The binder covers a mostly helical stretch of surface, with a few adjoining loops, on dolichyl-phosphate beta-D-mannosyltransferase from an Acidobacteriota bacterium.

Target sequence: MRPLVVIPTYNERDNLGCLIPAILDVDNRLHILVVDDASPDDTAAAVRELKAGRSGQRLFLQCRAGKLGLGSAYVHGLKWGLAEGYDFLIQMDADWSHHPRYLVTMLDLAERADFVIASRYVSGGGTLNWGAGRRLVSRYASFCSRRILGMDVADFTGGFNGWSGHVLRDIGLDGLRSDGYSVQIELKYLAHNLGYRHIEFPIVFGERRAGTSKMSASIALEACWRVWAFRLRSQTSNRRALARLKTATDTRAN

The starting binder has 66 residues, with two helices joined by a loop: SKEEIKEFLIQFLATLRGLLAILEFVKRLMEYLGDDDEEEREDIEETIEKTKKMIAKVEKAIEELN

A model of the two together, with the target as the first chain:
Amino acid sequence: MRPLVVIPTYNERDNLGCLIPAILDVDNRLHILVVDDASPDDTAAAVRELKAGRSGQRLFLQCRAGKLGLGSAYVHGLKWGLAEGYDFLIQMDADWSHHPRYLVTMLDLAERADFVIASRYVSGGGTLNWGAGRRLVSRYASFCSRRILGMDVADFTGGFNGWSGHVLRDIGLDGLRSDGYSVQIELKYLAHNLGYRHIEFPIVFGERRAGTSKMSASIALEACWRVWAFRLRSQTSNRRALARLKTATDTRAN
Amino acid sequence: SKEEIKEFLIQFLATLRGLLAILEFVKRLMEYLGDDDEEEREDIEETIEKTKKMIAKVEKAIEELN
């Protein structure tokens, strides 16, 4: 297994000094790609300093010309990882909300599933510093997403996921239409509709105390709208993709 | 088909109405408890307004398919 952790960054200089060594110390197979969107705080320079150090051969940097969005940064990094021959690609945010200790479990589960979801919402998972109202809105959104997409997934919007390389190739990363956290929903839904198996394991998400409460309800509304849009588009595209894949498989079997 | 699109919109409308009901309930609960988290209150209120606007658009789209 050749695992790559993809970390998009914009103004994350202060986080990376401790985060990158913490990730590399989890397992000596782990490589890291930082995708930096021209950070004004010179995040790229901090990465280069770490790369000059003891484990620098496992740390890589890709710089983009401007702030092009979180979703496109992940897509860029995933495509880079596939092209460089990595066979398990992990999405991870730079802000410590996704603690490196969970990578142990993710790597273990990678051999038993096609993709792995680190989940706030399965039994044993959670979120720090959420009020009761925010939890209720989030539970409704998760319930609706499960019913609408027909998937047994509790955490659709979470960005801490691991992907087998062949799953991402079959999805076709160039064909993704989403941006931001909606890319997470799109990837999970497309992988499921292609017949790939997942495992969802519990994490405690370490979010800032007040920093995202304003976005939580609006994220739930957008998730409701986006999930229906994905279902509508995917019914047409998914049938075409599955038919092409089945035809190719039958031809090879002959 | 036109009927499949209409069915999708009707189900989407039900989802939005459920979300709106929960958002309005949460807003009332925060008011009665005197919750001081102004960022969360503003997020809820803004989201209520956006949800109402989207409901109106979906209702209009369904009507145009009748």

All structures and outcomes here come from computation, and none from experiment. Substitutions are always in the binder.

## Positions 11 and 40

What happens with Gln11Met in the first helix and Glu40Lys in the second? The variant ranks worse than the start. One substitution removes a polar amide and the other reverses a charge, but neither design is placed reliably on the target, so contacts offer no explanation.

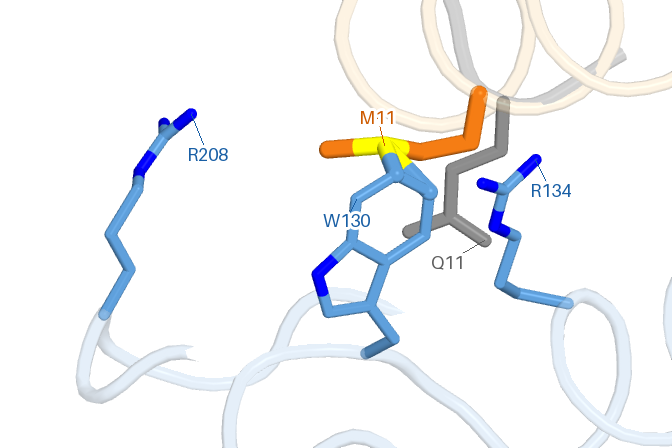
Gln11Met near target Trp130, Arg134 and Arg208, with the old binder laid onto the new pose (old side chain gray, new orange, target residues blue). Throughout, dashed lines are the polar contacts of just the one model drawn; only those that persist from model to model count as bonds in the text.

## Positions 26 and 40

How does Val26Thr, in the first helix, fare alongside Glu40Arg? It too ranks worse, with its placement unresolved. Both variants with a positive residue 40 have lost ground, though each carries another substitution.

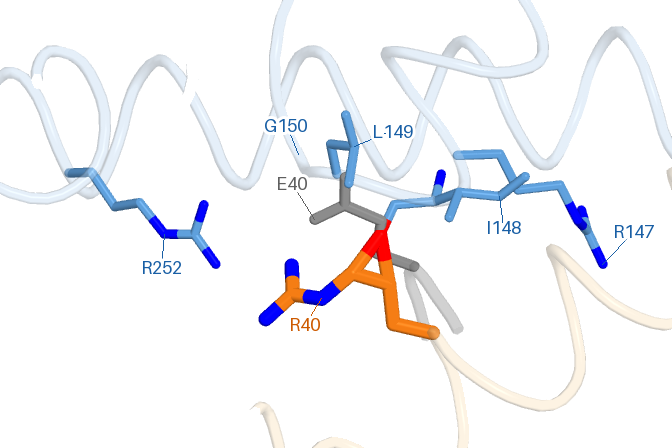
Glu40Arg near target Arg147, Ile148 and Leu149, with the old binder laid onto the new pose.

## Positions 8 and 19

What about Phe8Glu and Leu19Met, both in the first helix? By the model, binding becomes less likely. An aromatic ring gives way to a charge and a branched chain to a flexible one, but the pose is too uncertain to interpret.

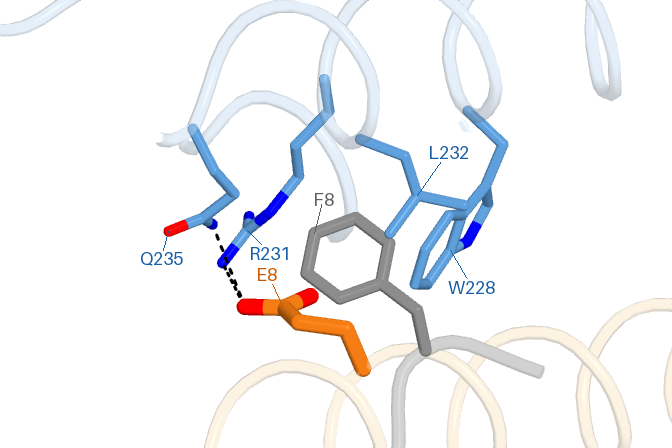
Phe8Glu beside target Trp228, Arg231, Leu232 and Gln235.

## Positions 8, 47 and 51

Does combining Phe8Thr with Thr47Val and Thr51Val help? No, it ranks worse. The first helix loses a ring and the second loses two hydroxyls, and again no dependable interface emerges.

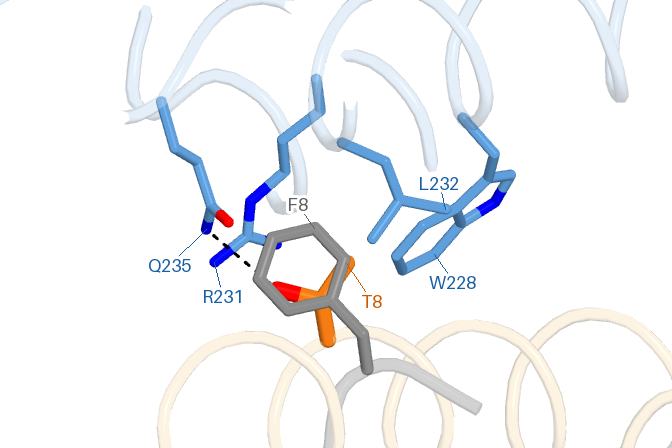
Phe8Thr beside target Trp228, Arg231, Leu232 and Gln235.

## Positions 39 and 43

Where do Glu39Leu and Asp43Glu, early in the second helix, leave the design? Its rank is about the same. Removing one acid and lengthening another leaves the pose unsettled, and the start remains the best design so far.

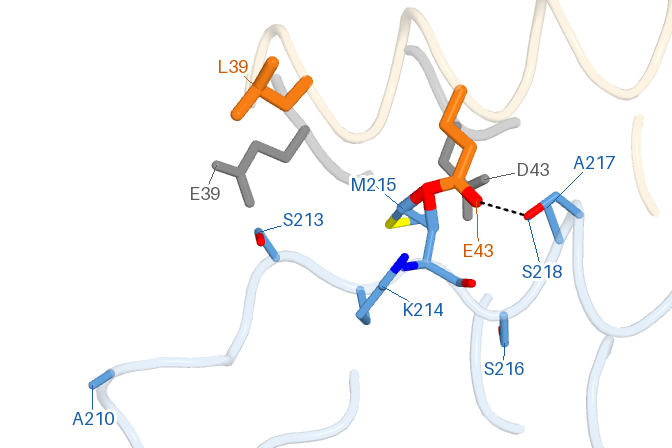
Asp43Glu and Glu39Leu near target Ala210 and Ser213 through Ser218.

## Positions 4 and 39

What follows from Glu4Leu, in the first helix, with Glu39Ala? The variant ranks better, and both substitutions are carried forward. The binder now has a credible pose, although Leu4 finds no consistent partner and Ala39 only grazes target Ser213. Shedding two negative charges may help, but these contacts do not explain the gain.

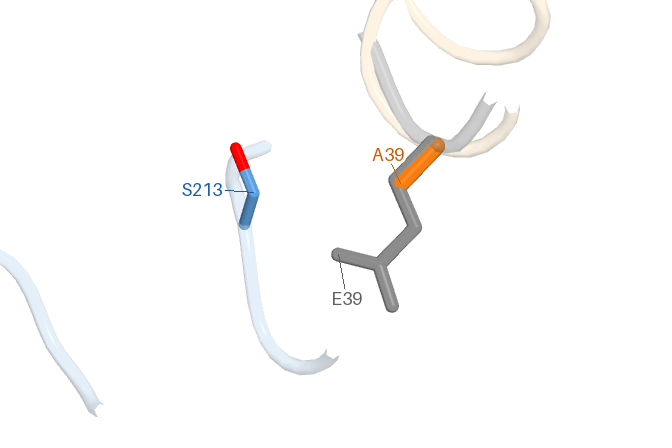
Glu39Ala near target Ser213, with the old binder laid onto the new pose.

## Positions 12, 19 and 37

How do Phe12Leu, Leu19Met and the loop substitution Asp37Ala compare with the best design so far? They rank far worse. Previously, Phe12 lay against target Trp225 and Trp228, Leu19 against target Tyr140, Ala220 and Leu221, and Asp37 brushed target Ser213. Now the pose is unreliable. Disturbing the hydrophobic face is a plausible cause, but no single substitution can be blamed.

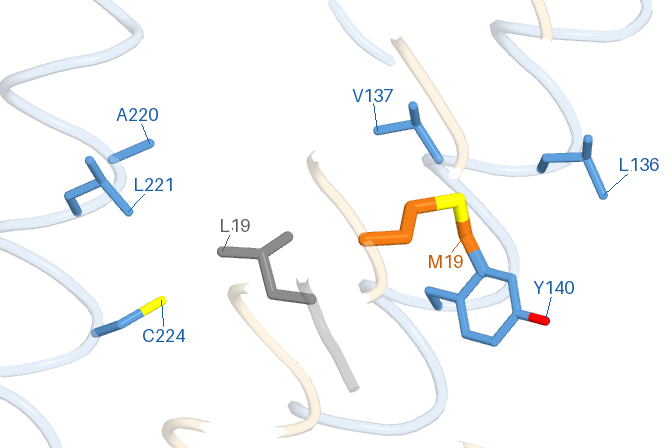
Leu19Met among target Tyr140, Ala220, Leu221 and neighbors.

## Positions 19 and 44

And Leu19Glu with Ile44Leu, in the second helix? The model finds this variant far less likely to bind, and cannot place it with confidence. Ile44 had only a light contact with target Ala217. Leu19 is the likelier loss, since a carboxylate would be costly to bury among target Tyr140, Ala220 and Leu221.

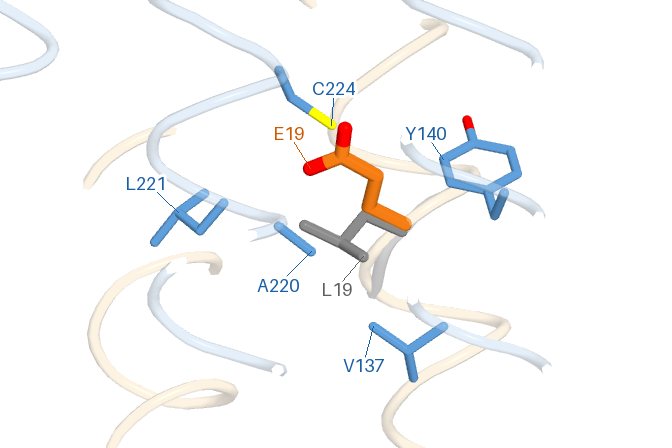
Leu19Glu near target Tyr140, Ala220 and Leu221, with the variant laid onto the earlier design's pose.

## Positions 26 and 39

Do Val26Gln and Ala39Val make a difference? The ranking hardly moves, and neither is kept. Gln26 retains valine's contact with target Gly133 and also reaches target Val137, while Val39 loses the faint touch on target Ser213. Binder Leu23 meets target Ala217, and binder Asp43 trades contact with that alanine for a hydrogen bond to target Ser218. These shifts seem to balance out.

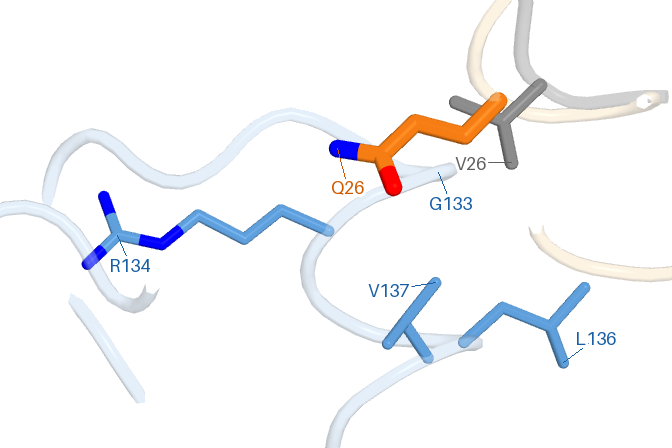
Val26Gln beside target Gly133, Arg134, Leu136 and Val137.

## Positions 11 and 12

What do Gln11Gly and Phe12Leu do together? They rank far better, giving a new best design so far. Gln11 rested against target Trp228, which glycine only skims, and Leu12 keeps phenylalanine's partners, target Trp225 and Trp228. Binder Leu4 now reaches target Leu232 and Arg239. Smaller side chains may let the helix settle against the bulky tryptophans, though the credit cannot be divided. Leu12 also appeared in a far worse variant, so its companions evidently matter.

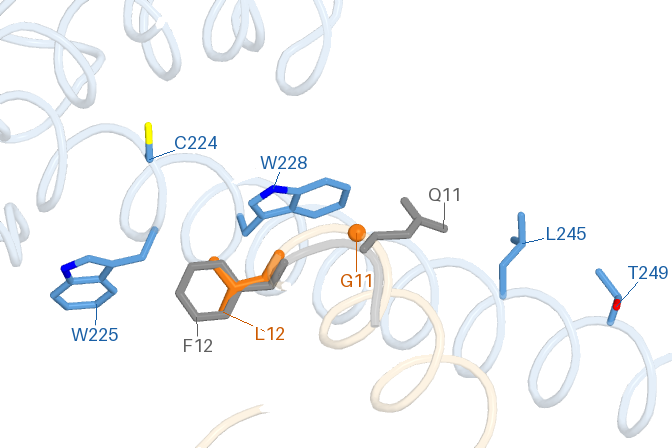
Phe12Leu and Gln11Gly near target Trp225, Trp228 and neighbors.

## Positions 8, 40 and 50

What comes of Phe8Ile with Glu40Phe and Lys50Arg in the second helix? By the model, the design is more likely to bind, and all three are kept. Ile8 preserves the contacts with target Trp228 and Leu232 and adds Arg231 and Leu245. Where Glu40 grazed target Arg134, Phe40 lies against it and against Gly133 and Ser216. Lys50 just reached target Leu221, whereas Arg50 rests on it and hydrogen-bonds to target Thr251.

Elsewhere, binder Asp37 forms a salt bridge with target Arg134, binder Ile5 meets target Ala241, and binder Leu4 exchanges target Arg239 for Thr236. The benefit may be spread across both helices.

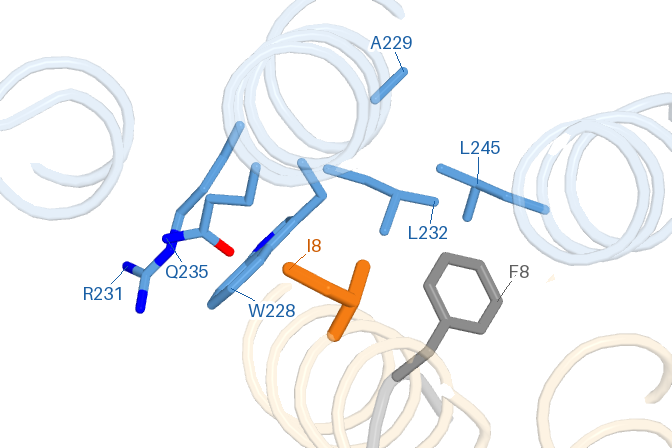
Phe8Ile among target Trp228, Arg231, Leu232, Leu245 and neighbors.

## Positions 8 and 11

How does the design respond to Ile8Trp and Gly11Met? It ranks worse. Trp8 gains a hydrogen bond to target Gln235 but gives up target Leu245, and Met11 contacts target Trp228 more fully than glycine did. Meanwhile, binder Leu4, Ile5 and Arg50 lose their links to target Thr236, Ala241 and Thr251, respectively. The added bulk probably shifts the binder, outweighing the local gains.

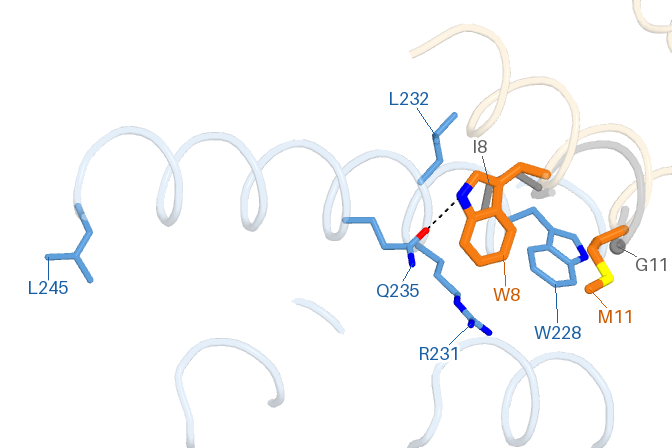
Ile8Trp and Gly11Met near target Trp228, Gln235, Leu245 and neighbors.

## Positions 5 and 65

What if Ile5Tyr and Leu65Tyr place rings near the two ends of the chain? Predicted binding is about as likely as before, and the pair is not adopted. Residue 5 swaps target Ala241 for a glancing contact with Leu232, and residue 65 leaves target Arg244. Binder Leu19 gains target Cys224, while binder Leu4, Ile8 and Arg50 lose target Thr236, Leu245 and Thr251, respectively. The unchanged rank suggests that these lost contacts are not decisive.

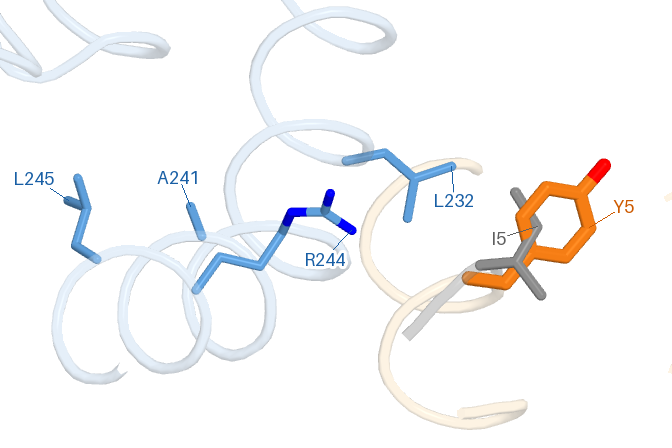
Ile5Tyr near target Leu232, Ala241, Arg244 and Leu245.

## Positions 9 and 40

Is anything gained from Leu9Glu, in the first helix, with Phe40Leu? No, the result ranks worse. Leu9 lightly touched target Arg244, Leu245 and Ala248, but glutamate has no stable partner. Leu40 keeps target Arg134 while losing Gly133 and Ser216, perhaps because it lacks the ring's breadth. Binder Leu4, Ile5 and Ile8 also lose some contact.

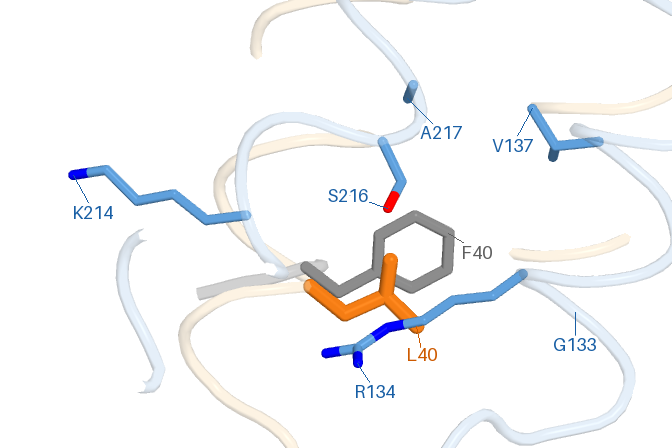
Phe40Leu near target Gly133, Arg134, Ser216 and neighbors.

## Positions 40 and 43

How do Phe40Tyr and Asp43Pro fare? Binding is far less likely, by the model. Tyr40 hydrogen-bonds to target Arg134 but loses Ser216, and binder Asp37's salt bridge disappears, along with contacts from binder Ile8 and Arg50. Asp43 had rested against target Met215 and Ala217 and hydrogen-bonded to the backbone of Ser216, Ala217 and Ser218. Pro43 merely brushes this site.

A carboxylate suits the exposed backbone NH groups at the start of a target helix. Proline cannot cap them this way and may distort the binder's own helix, which could explain much of the drop.

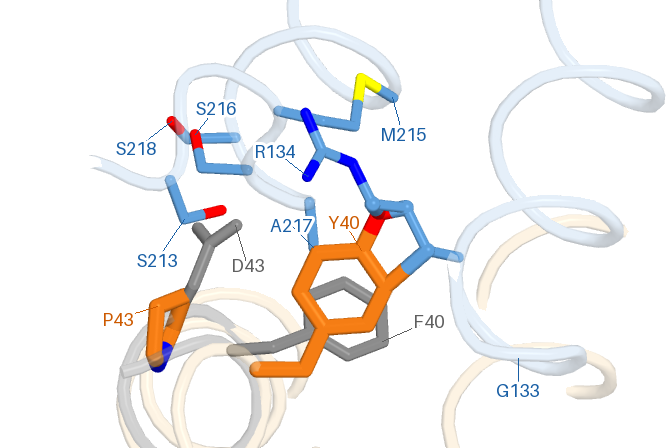
Phe40Tyr and Asp43Pro near target Arg134 and Met215 through Ser218.

## Positions 40, 43 and 65

What is the effect of Phe40Trp, Asp43Lys and Leu65Ile? The variant ranks worse. Trp40 keeps target Arg134 and Ser216 but exchanges Gly133 for Ala217. Lys43 only skims target Ala217 and Ser218, and its amine cannot accept the hydrogen bonds that aspartate did, a likely cost. Binder Ile65 and Glu64 both lose target Arg244, and binder Ile8 loses target Leu245.

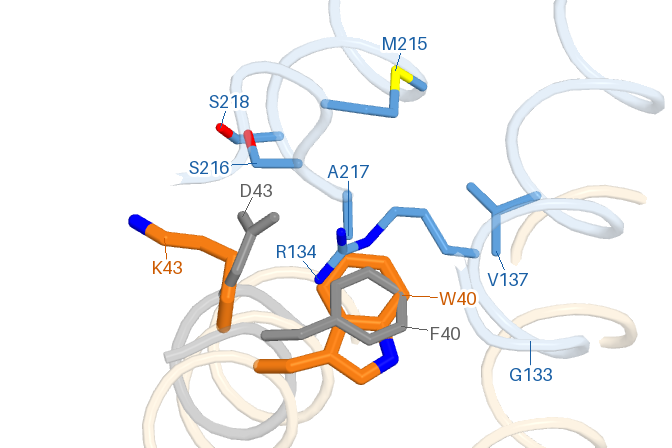
Phe40Trp and Asp43Lys near target Gly133, Arg134 and Met215 through Ser218.

The best design overall carries Glu4Leu, Phe8Ile, Gln11Gly, Phe12Leu, Glu39Ala, Glu40Phe and Lys50Arg. It ranks far better than the start, with a confidently predicted interface.

Final sequence: SKELIKEILIGLLATLRGLLAILEFVKRLMEYLGDDDEAFREDIEETIERTKKMIAKVEKAIEELN

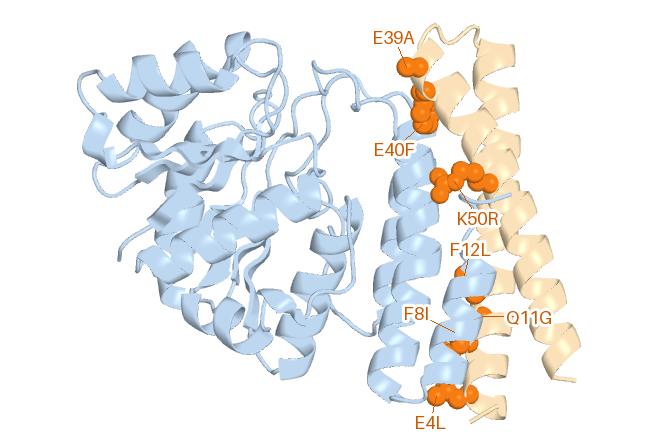
The final complex, with the target pale blue, the binder pale orange and side chains that differ from the start as orange spheres.

For this target, the predictions favor a first helix with an aliphatic face: Leu4, Ile8 and Leu12 along target Leu232, Trp228 and Trp225, with a small residue 11 beside them. Binder Thr15 hydrogen-bonds to target Trp228, and binder Leu19 and Ile22 lie against target Tyr140.

Further along the binder, they favor Asp37 and Phe40 around target Arg134, and an aspartate at 43 facing the backbone of target Ser216 through Ser218. Binder Thr47, Arg50 and Met54 cover target Leu221, with polar groups available for nearby hydrogen bonds. Binder positions 5, 26, 39 and 65 appear more tolerant.

The predictions discourage added bulk at binder positions 8 and 11, a charge at 19, proline or lysine at 43, and replacing the ring of Phe40. Since every variant combines substitutions, each single-position preference remains an inference.